Designing a minibinder for a Haloarculaceae DNA-binding protein

This site asks one small binder to deal with two kinds of chemistry. The target, a DNA-binding protein from Haloarculaceae (possibly just one domain of it), presents a polar helical face rich in arginine, beside strands that offer hydrophobic side chains and a glycine-rich stretch of backbone. Covering charged and polar groups strips away their water, a cost that new interactions have to repay.

Target sequence: MSVNPSPDQFHELMVDDEPNLSDVMACVFGVQEHEVRTYQTLLETPASTVEELADELGRDRSNVNRSLSTLREKGLATRKRRLLDGGGHVYQYTATPLSEARELMHETLDEWTVAVHHRIDEFDASPGE

Starting binder: PSKLYKEAKKYLDSLIKELAKKKGDEKLKEKMLKEVDKQLAPYKDSTDLKRFEIAADEILMDLEEKFGVDFKKIEEKKKPEFYEALKRAAQ

None of these binders has been made or assayed, so all structures and binding effects are predictions. Each mutant is built on the best design so far and compared with it. Target residues are always labelled as such, and all others belong to the binder.

The first mutant combines p.Glu53Pro, p.Glu65Gln and p.Tyr83Leu, and predicted binding is greatly reduced. In helix 3, Glu53 and Glu65 form salt bridges with target Arg61 and Arg72 respectively, while Tyr83 in helix 4 only grazes the site. The mutant has no reliable pose. Losing two charges and putting proline in a helix could both contribute.

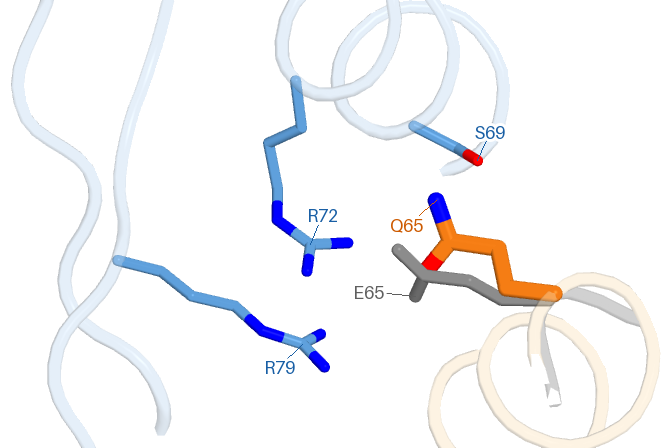
p.Glu65Gln overlaid on the earlier pose near target Ser69, Arg72 and Arg79, with the old side chain gray, the new one orange and target residues blue. These views use one predicted model apiece and draw its polar contacts as dashes; the description keeps to bonds found in a majority of the models.

With p.Arg51Lys, p.Glu53Pro and p.Asp57Gln, the design is predicted to bind far worse. Besides removing the Glu53 bridge, this alters Arg51, which rests against target Leu84 and Val90, and Asp57, which has a backbone hydrogen bond to target Asn65. Proline may distort helix 3, but no dependable placement emerges to show it.

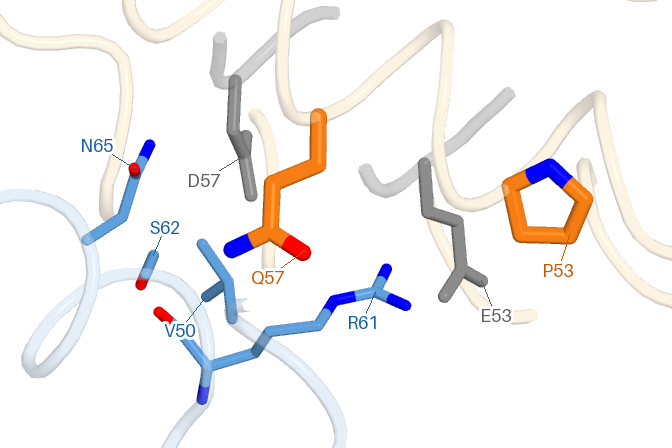
p.Asp57Gln and p.Glu53Pro near target Val50, Arg61, Ser62 and Asn65.

On its own, p.Glu58Phe makes the modelled interface deteriorate sharply. Glu58 in helix 3 lies against target Tyr91. Although two aromatic rings might seem a natural pair, the binding mode becomes uncertain, perhaps because phenylalanine is too bulky or the negative charge matters.

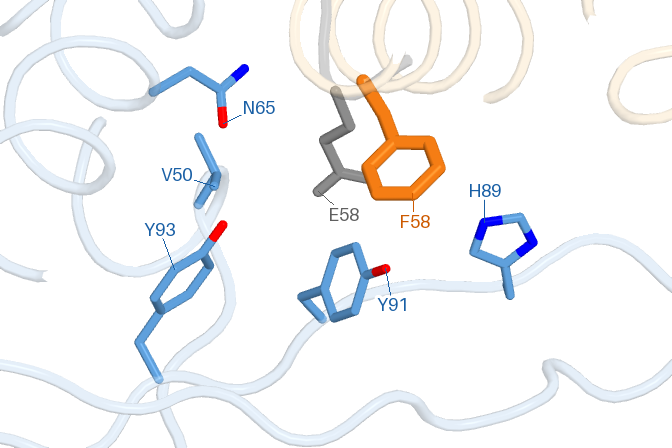
p.Glu58Phe near target Val50, Asn65, His89 and Tyr91.

Next, p.Glu75Leu reduces predicted binding. Glu75 reaches from helix 4 to pair with target Arg66. Leucine cannot offset that arginine's charge, which plausibly explains why the mutant has no settled pose.

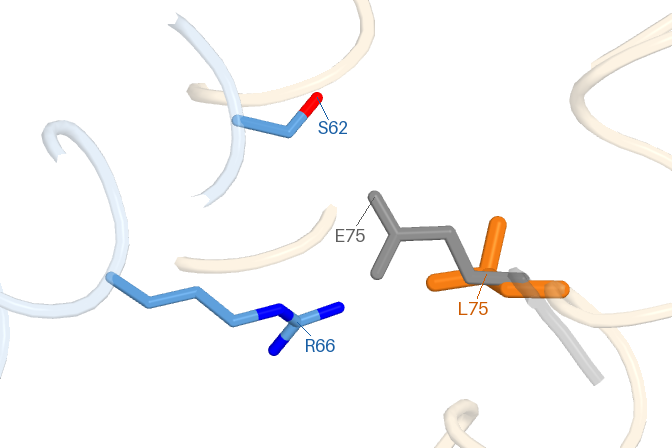
p.Glu75Leu beside target Ser62 and Arg66.

The p.Ile54Glu mutant is predicted to bind worse. Ile54 in helix 3 nestles against target Glu51 and Arg61, whose side chains have nonpolar stems beneath their charged tips. The new contacts are uncertain, but glutamate probably gives up that packing and may repel target Glu51.

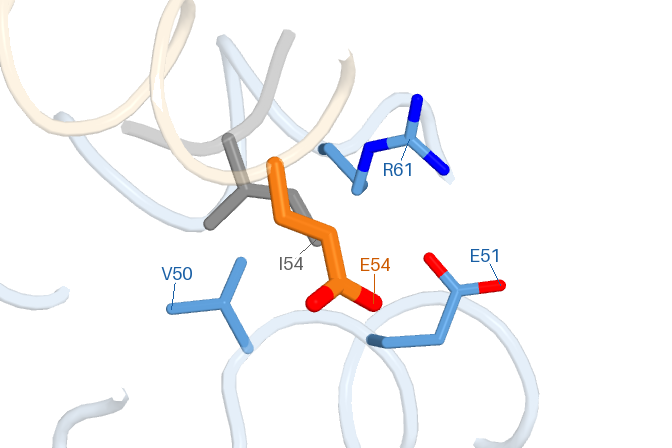
p.Ile54Glu among target Val50, Glu51 and Arg61.

Together, p.Lys50Arg, p.Leu60Val and p.Tyr83Trp reduce predicted binding. Arg50 in helix 3 keeps the lysine's packing and salt bridge with target Glu51, but sits near the like charge of target Arg61. Val60 loses a faint contact with target Arg66, and Trp83 only skims target Ser62. Ile54 also parts from target Arg61, and Asp57 from target Asn65. Repulsion is one possible cause.

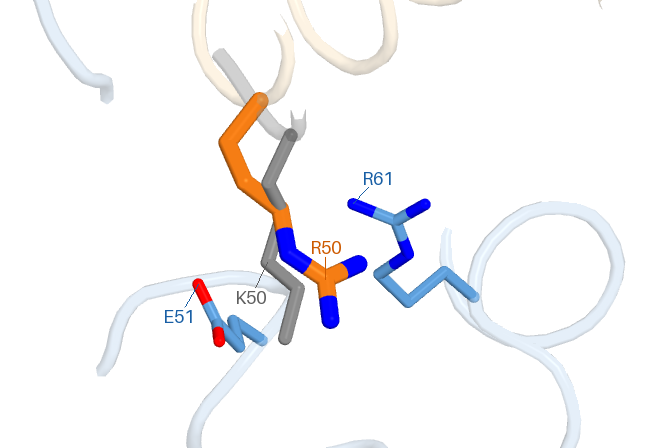
p.Lys50Arg beside target Glu51 and Arg61.

After p.Tyr43Val, p.Glu53Met and p.Lys79Leu, the modelled interface deteriorates badly. Tyr43 in helix 2 lies on target Gly88 and His89 and hydrogen-bonds to the latter's backbone, while Lys79 in helix 4 bonds to target Ser62. The nonpolar replacements can supply neither these bonds nor the Glu53 bridge, which may be why no clear pose remains.

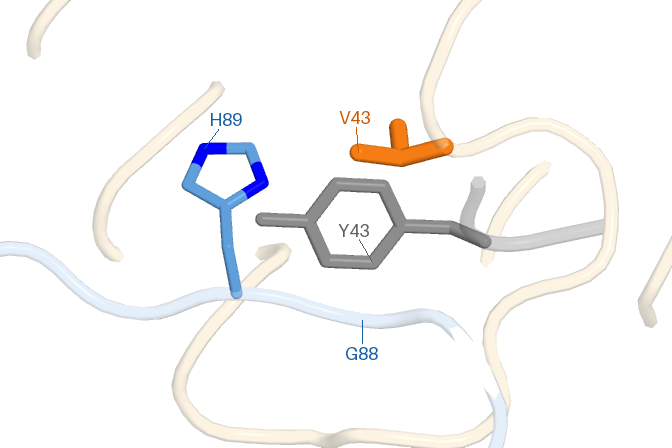
p.Tyr43Val beside target Gly88 and His89.

The combination of p.Ile54Tyr, p.Leu60Phe and p.Tyr83Met is predicted to bind much worse. Leu60 and Tyr83 hardly reach the target, so a tyrosine crowding target Glu51 and Arg61 is a reasonable suspect. With three mutations and no trustworthy pose, that remains a guess.

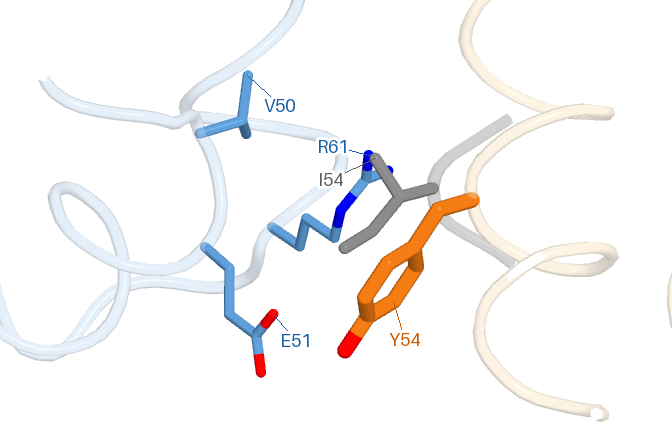
p.Ile54Tyr among target Val50, Glu51 and Arg61.

For p.Glu53Gln, p.Leu60Glu and p.Glu65Ile, predicted binding is heavily reduced. The acidic partners of target Arg61 and Arg72 disappear, and the binder cannot be placed with confidence. A new acid at position 60, near target Arg66, apparently does not compensate.

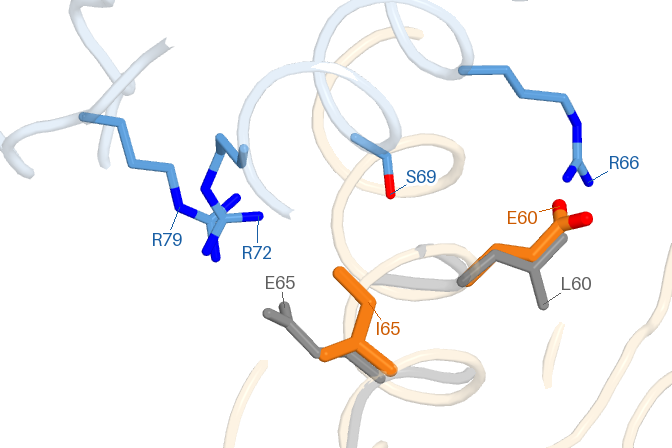
p.Glu65Ile and p.Leu60Glu overlaid on the earlier pose near target Arg66, Ser69, Arg72 and Arg79.

The mutation p.Met61Tyr leaves predicted binding essentially unchanged. Met61 in helix 3 lies against target Arg66 and Ser69, whereas tyrosine meets target Ser62 and Asn65 and bonds to the backbone of that serine. Among other shifts, Glu65 gains a bridge to target Arg79 while Glu53 loses its bridge to target Arg61. The exchanges seem to cancel, and methionine stays.

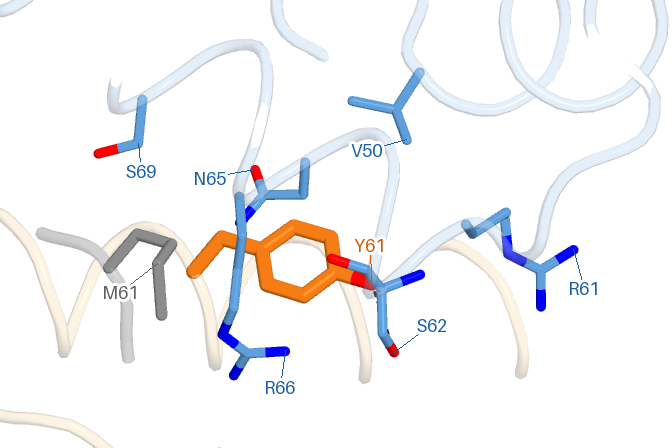
p.Met61Tyr near target Ser62, Asn65, Arg66 and Ser69.

With p.Glu53Asn alone, the modelled interface deteriorates severely. The bridge to target Arg61 gives way to no well-defined pose. Asparagine is neutral, shorter and a poorer helix former, and since the previous mutant tolerates losing the bridge, more than that one contact may be involved.

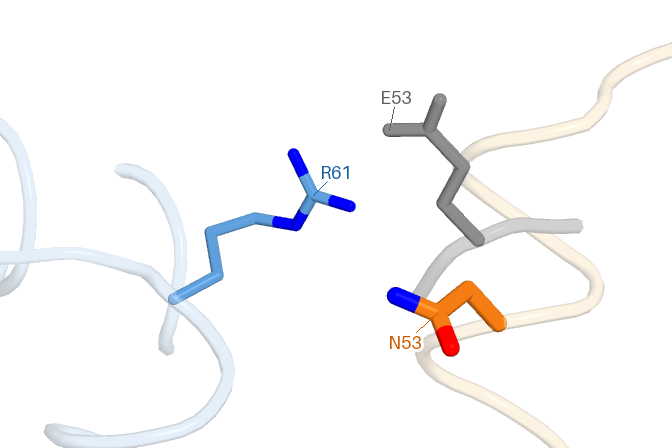
p.Glu53Asn beside target Arg61.

The p.Ile54Lys mutant is predicted to bind far worse. Its placement is unreliable, but lysine would bring positive charge to where isoleucine touches target Arg61. Both charges have now fared poorly here, suggesting that compact nonpolar packing is what counts.

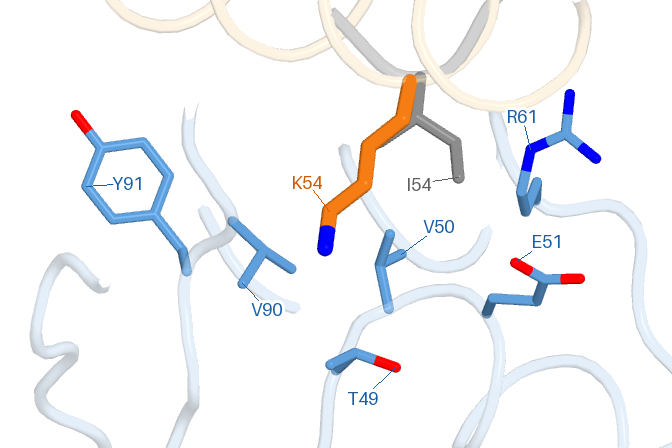
p.Ile54Lys overlaid on the earlier pose near target Val50, Glu51, Arg61 and Tyr91.

Combining p.Arg51Tyr, p.Glu58Arg and p.Met61Arg greatly reduces predicted binding. The original residues contact target Leu84 and Val90, target Tyr91, and target Arg66 and Ser69, respectively. No convincing arrangement replaces this, possibly because two new arginines face an already positive surface.

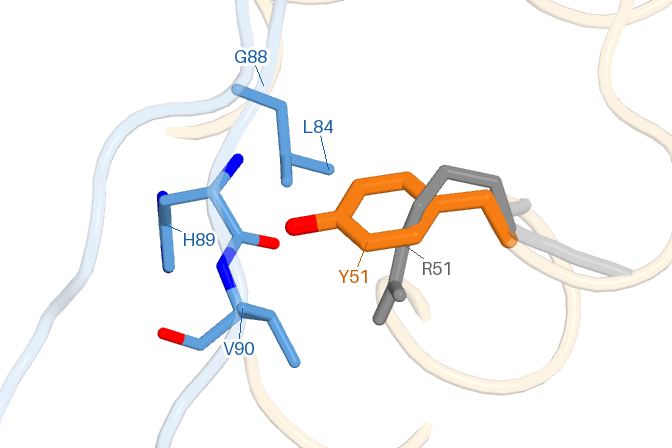
p.Arg51Tyr overlaid on the earlier pose near target Leu84, Gly88, His89 and Val90.

With p.Pro42Ile, predicted binding is about the same. This helix 2 position keeps its backbone-to-backbone hydrogen bond with target Gly88, which needs no particular side chain. Isoleucine adds packing on that glycine without clear benefit and is not kept.

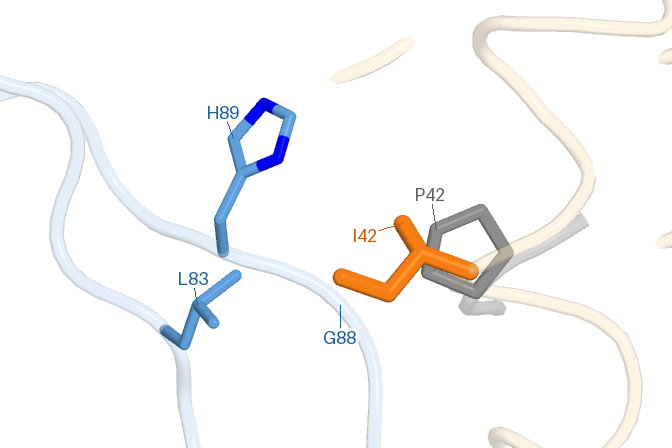
p.Pro42Ile near target Leu83, Gly88 and His89.

With p.Pro42Leu, p.Ser46Asn and p.Lys72Gln, the modelled interface improves. Leu42 retains the backbone bond to target Gly88, and Gln72 in helix 4 leans on target Arg66 like the lysine it replaces. In the loop, Ser46 scarcely reaches target Gly86, whereas Asn46 hydrogen-bonds to the backbone of target Gly86 and Gly87. The longer amide is an appealing explanation, though it is not tested alone. Elsewhere, Arg51 gains a bridge to target Glu51 and Asp62 a bond to target Tyr91, while losses include Glu58's packing on that tyrosine. All three mutations enter the best design so far.

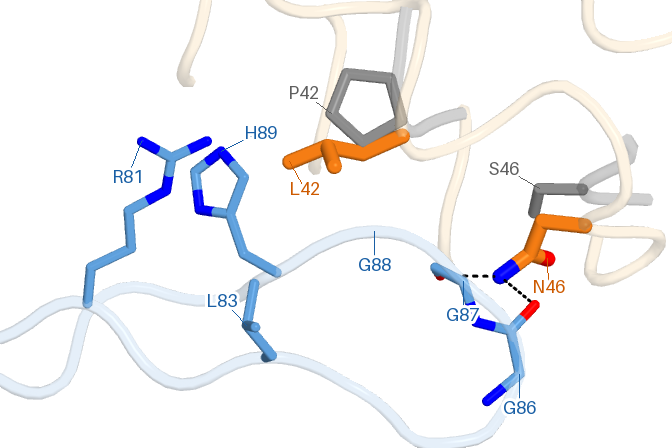
p.Pro42Leu and p.Ser46Asn near target Leu83, Gly86, Gly87 and Gly88.

Adding p.Gln39Leu, p.Asn46His and p.Tyr83Phe sharply reduces predicted binding. Gln39 in helix 2 merely brushes target His89, but Asn46 holds the target's glycine backbone, and Tyr83 now hydrogen-bonds to target Arg61. The pose becomes doubtful, perhaps because histidine does not match the amide's geometry and phenylalanine lacks the hydroxyl.

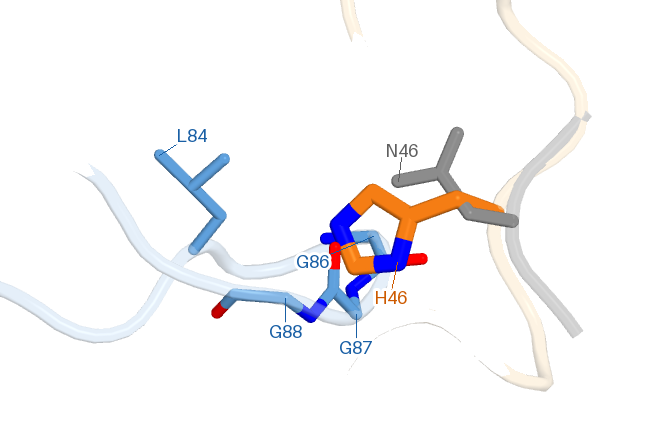
p.Asn46His overlaid on the earlier pose near target Leu84, Gly86, Gly87 and Gly88.

The p.Met61Val mutant is predicted to bind better. Valine touches target Asn65 and Arg66, just as methionine does in this background, and Asp62 loses its bond to target Tyr91, so the contacts do not explain the gain. A shorter side chain may have less freedom to lose on binding. This becomes the best design so far.

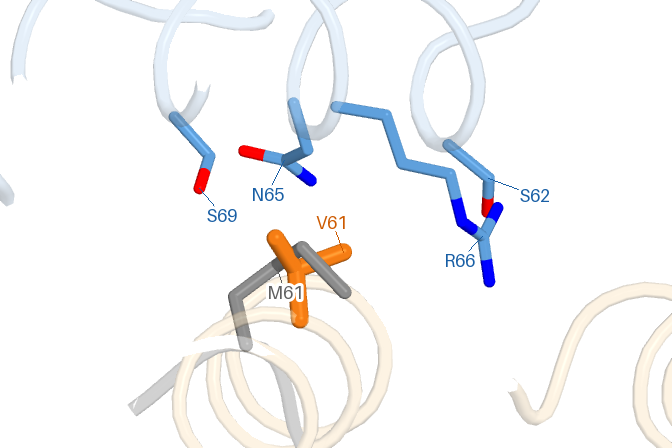
p.Met61Val near target Ser62, Asn65, Arg66 and Ser69.

With p.Lys79Asn, the modelled interface deteriorates greatly. Lys79 now forms a salt bridge with target Asp60 as well as its bond to target Ser62. The mutant has no secure pose, probably because asparagine lacks both the charge and the reach.

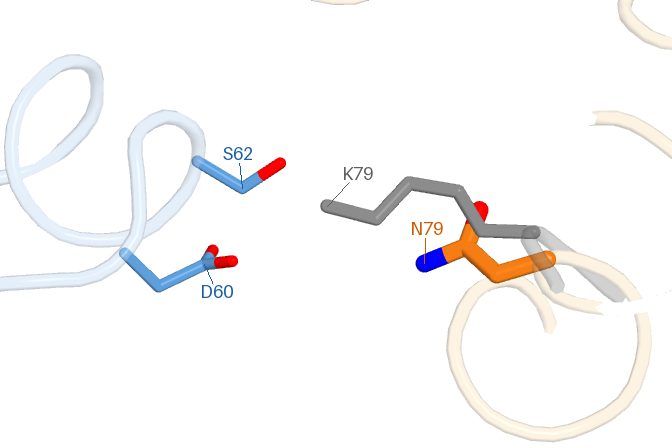
p.Lys79Asn beside target Asp60 and Ser62.

The best design overall carries p.Pro42Leu, p.Ser46Asn, p.Met61Val and p.Lys72Gln. Its interface is modelled with confidence, and it is predicted to bind far better than the starting binder.

Final sequence: PSKLYKEAKKYLDSLIKELAKKKGDEKLKEKMLKEVDKQLALYKDNTDLKRFEIAADEILVDLEEKFGVDFQKIEEKKKPEFYEALKRAAQ

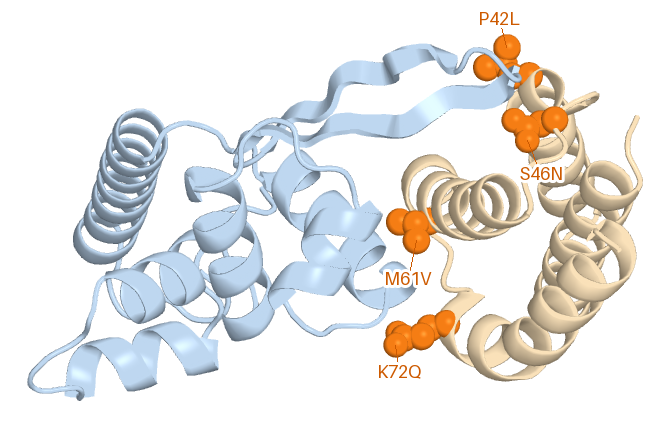
The final complex, with the target pale blue, the binder pale orange and side chains that differ from the start as orange spheres.

Against this target, the predictions favor well-placed acids facing the arginines: Glu53 and Asp57 for target Arg61, Asp62 for target Arg79, Glu64 and Glu75 for target Arg66, and Glu65 for target Arg72. Single mutations support Glu53 and Glu75 most directly. The target's own acids take long basic partners, Lys79 for target Asp60 and Arg51 for target Glu51. Among these charges, compact nonpolar side chains are preferred, isoleucine at 54 and valine at 61. The target's backbone from Gly86 to His89 is held by hydrogen bonds from the main chain at 42 and from Tyr43 and Asn46, while Tyr83 bonds to target Arg61.

The predictions argue against neutralizing positions 53, 75 or 79, placing either charge at 54, or putting phenylalanine at 58. Proline in helix 3 and new arginines near the target's arginines also look unfavorable, although that evidence comes only from combined mutations.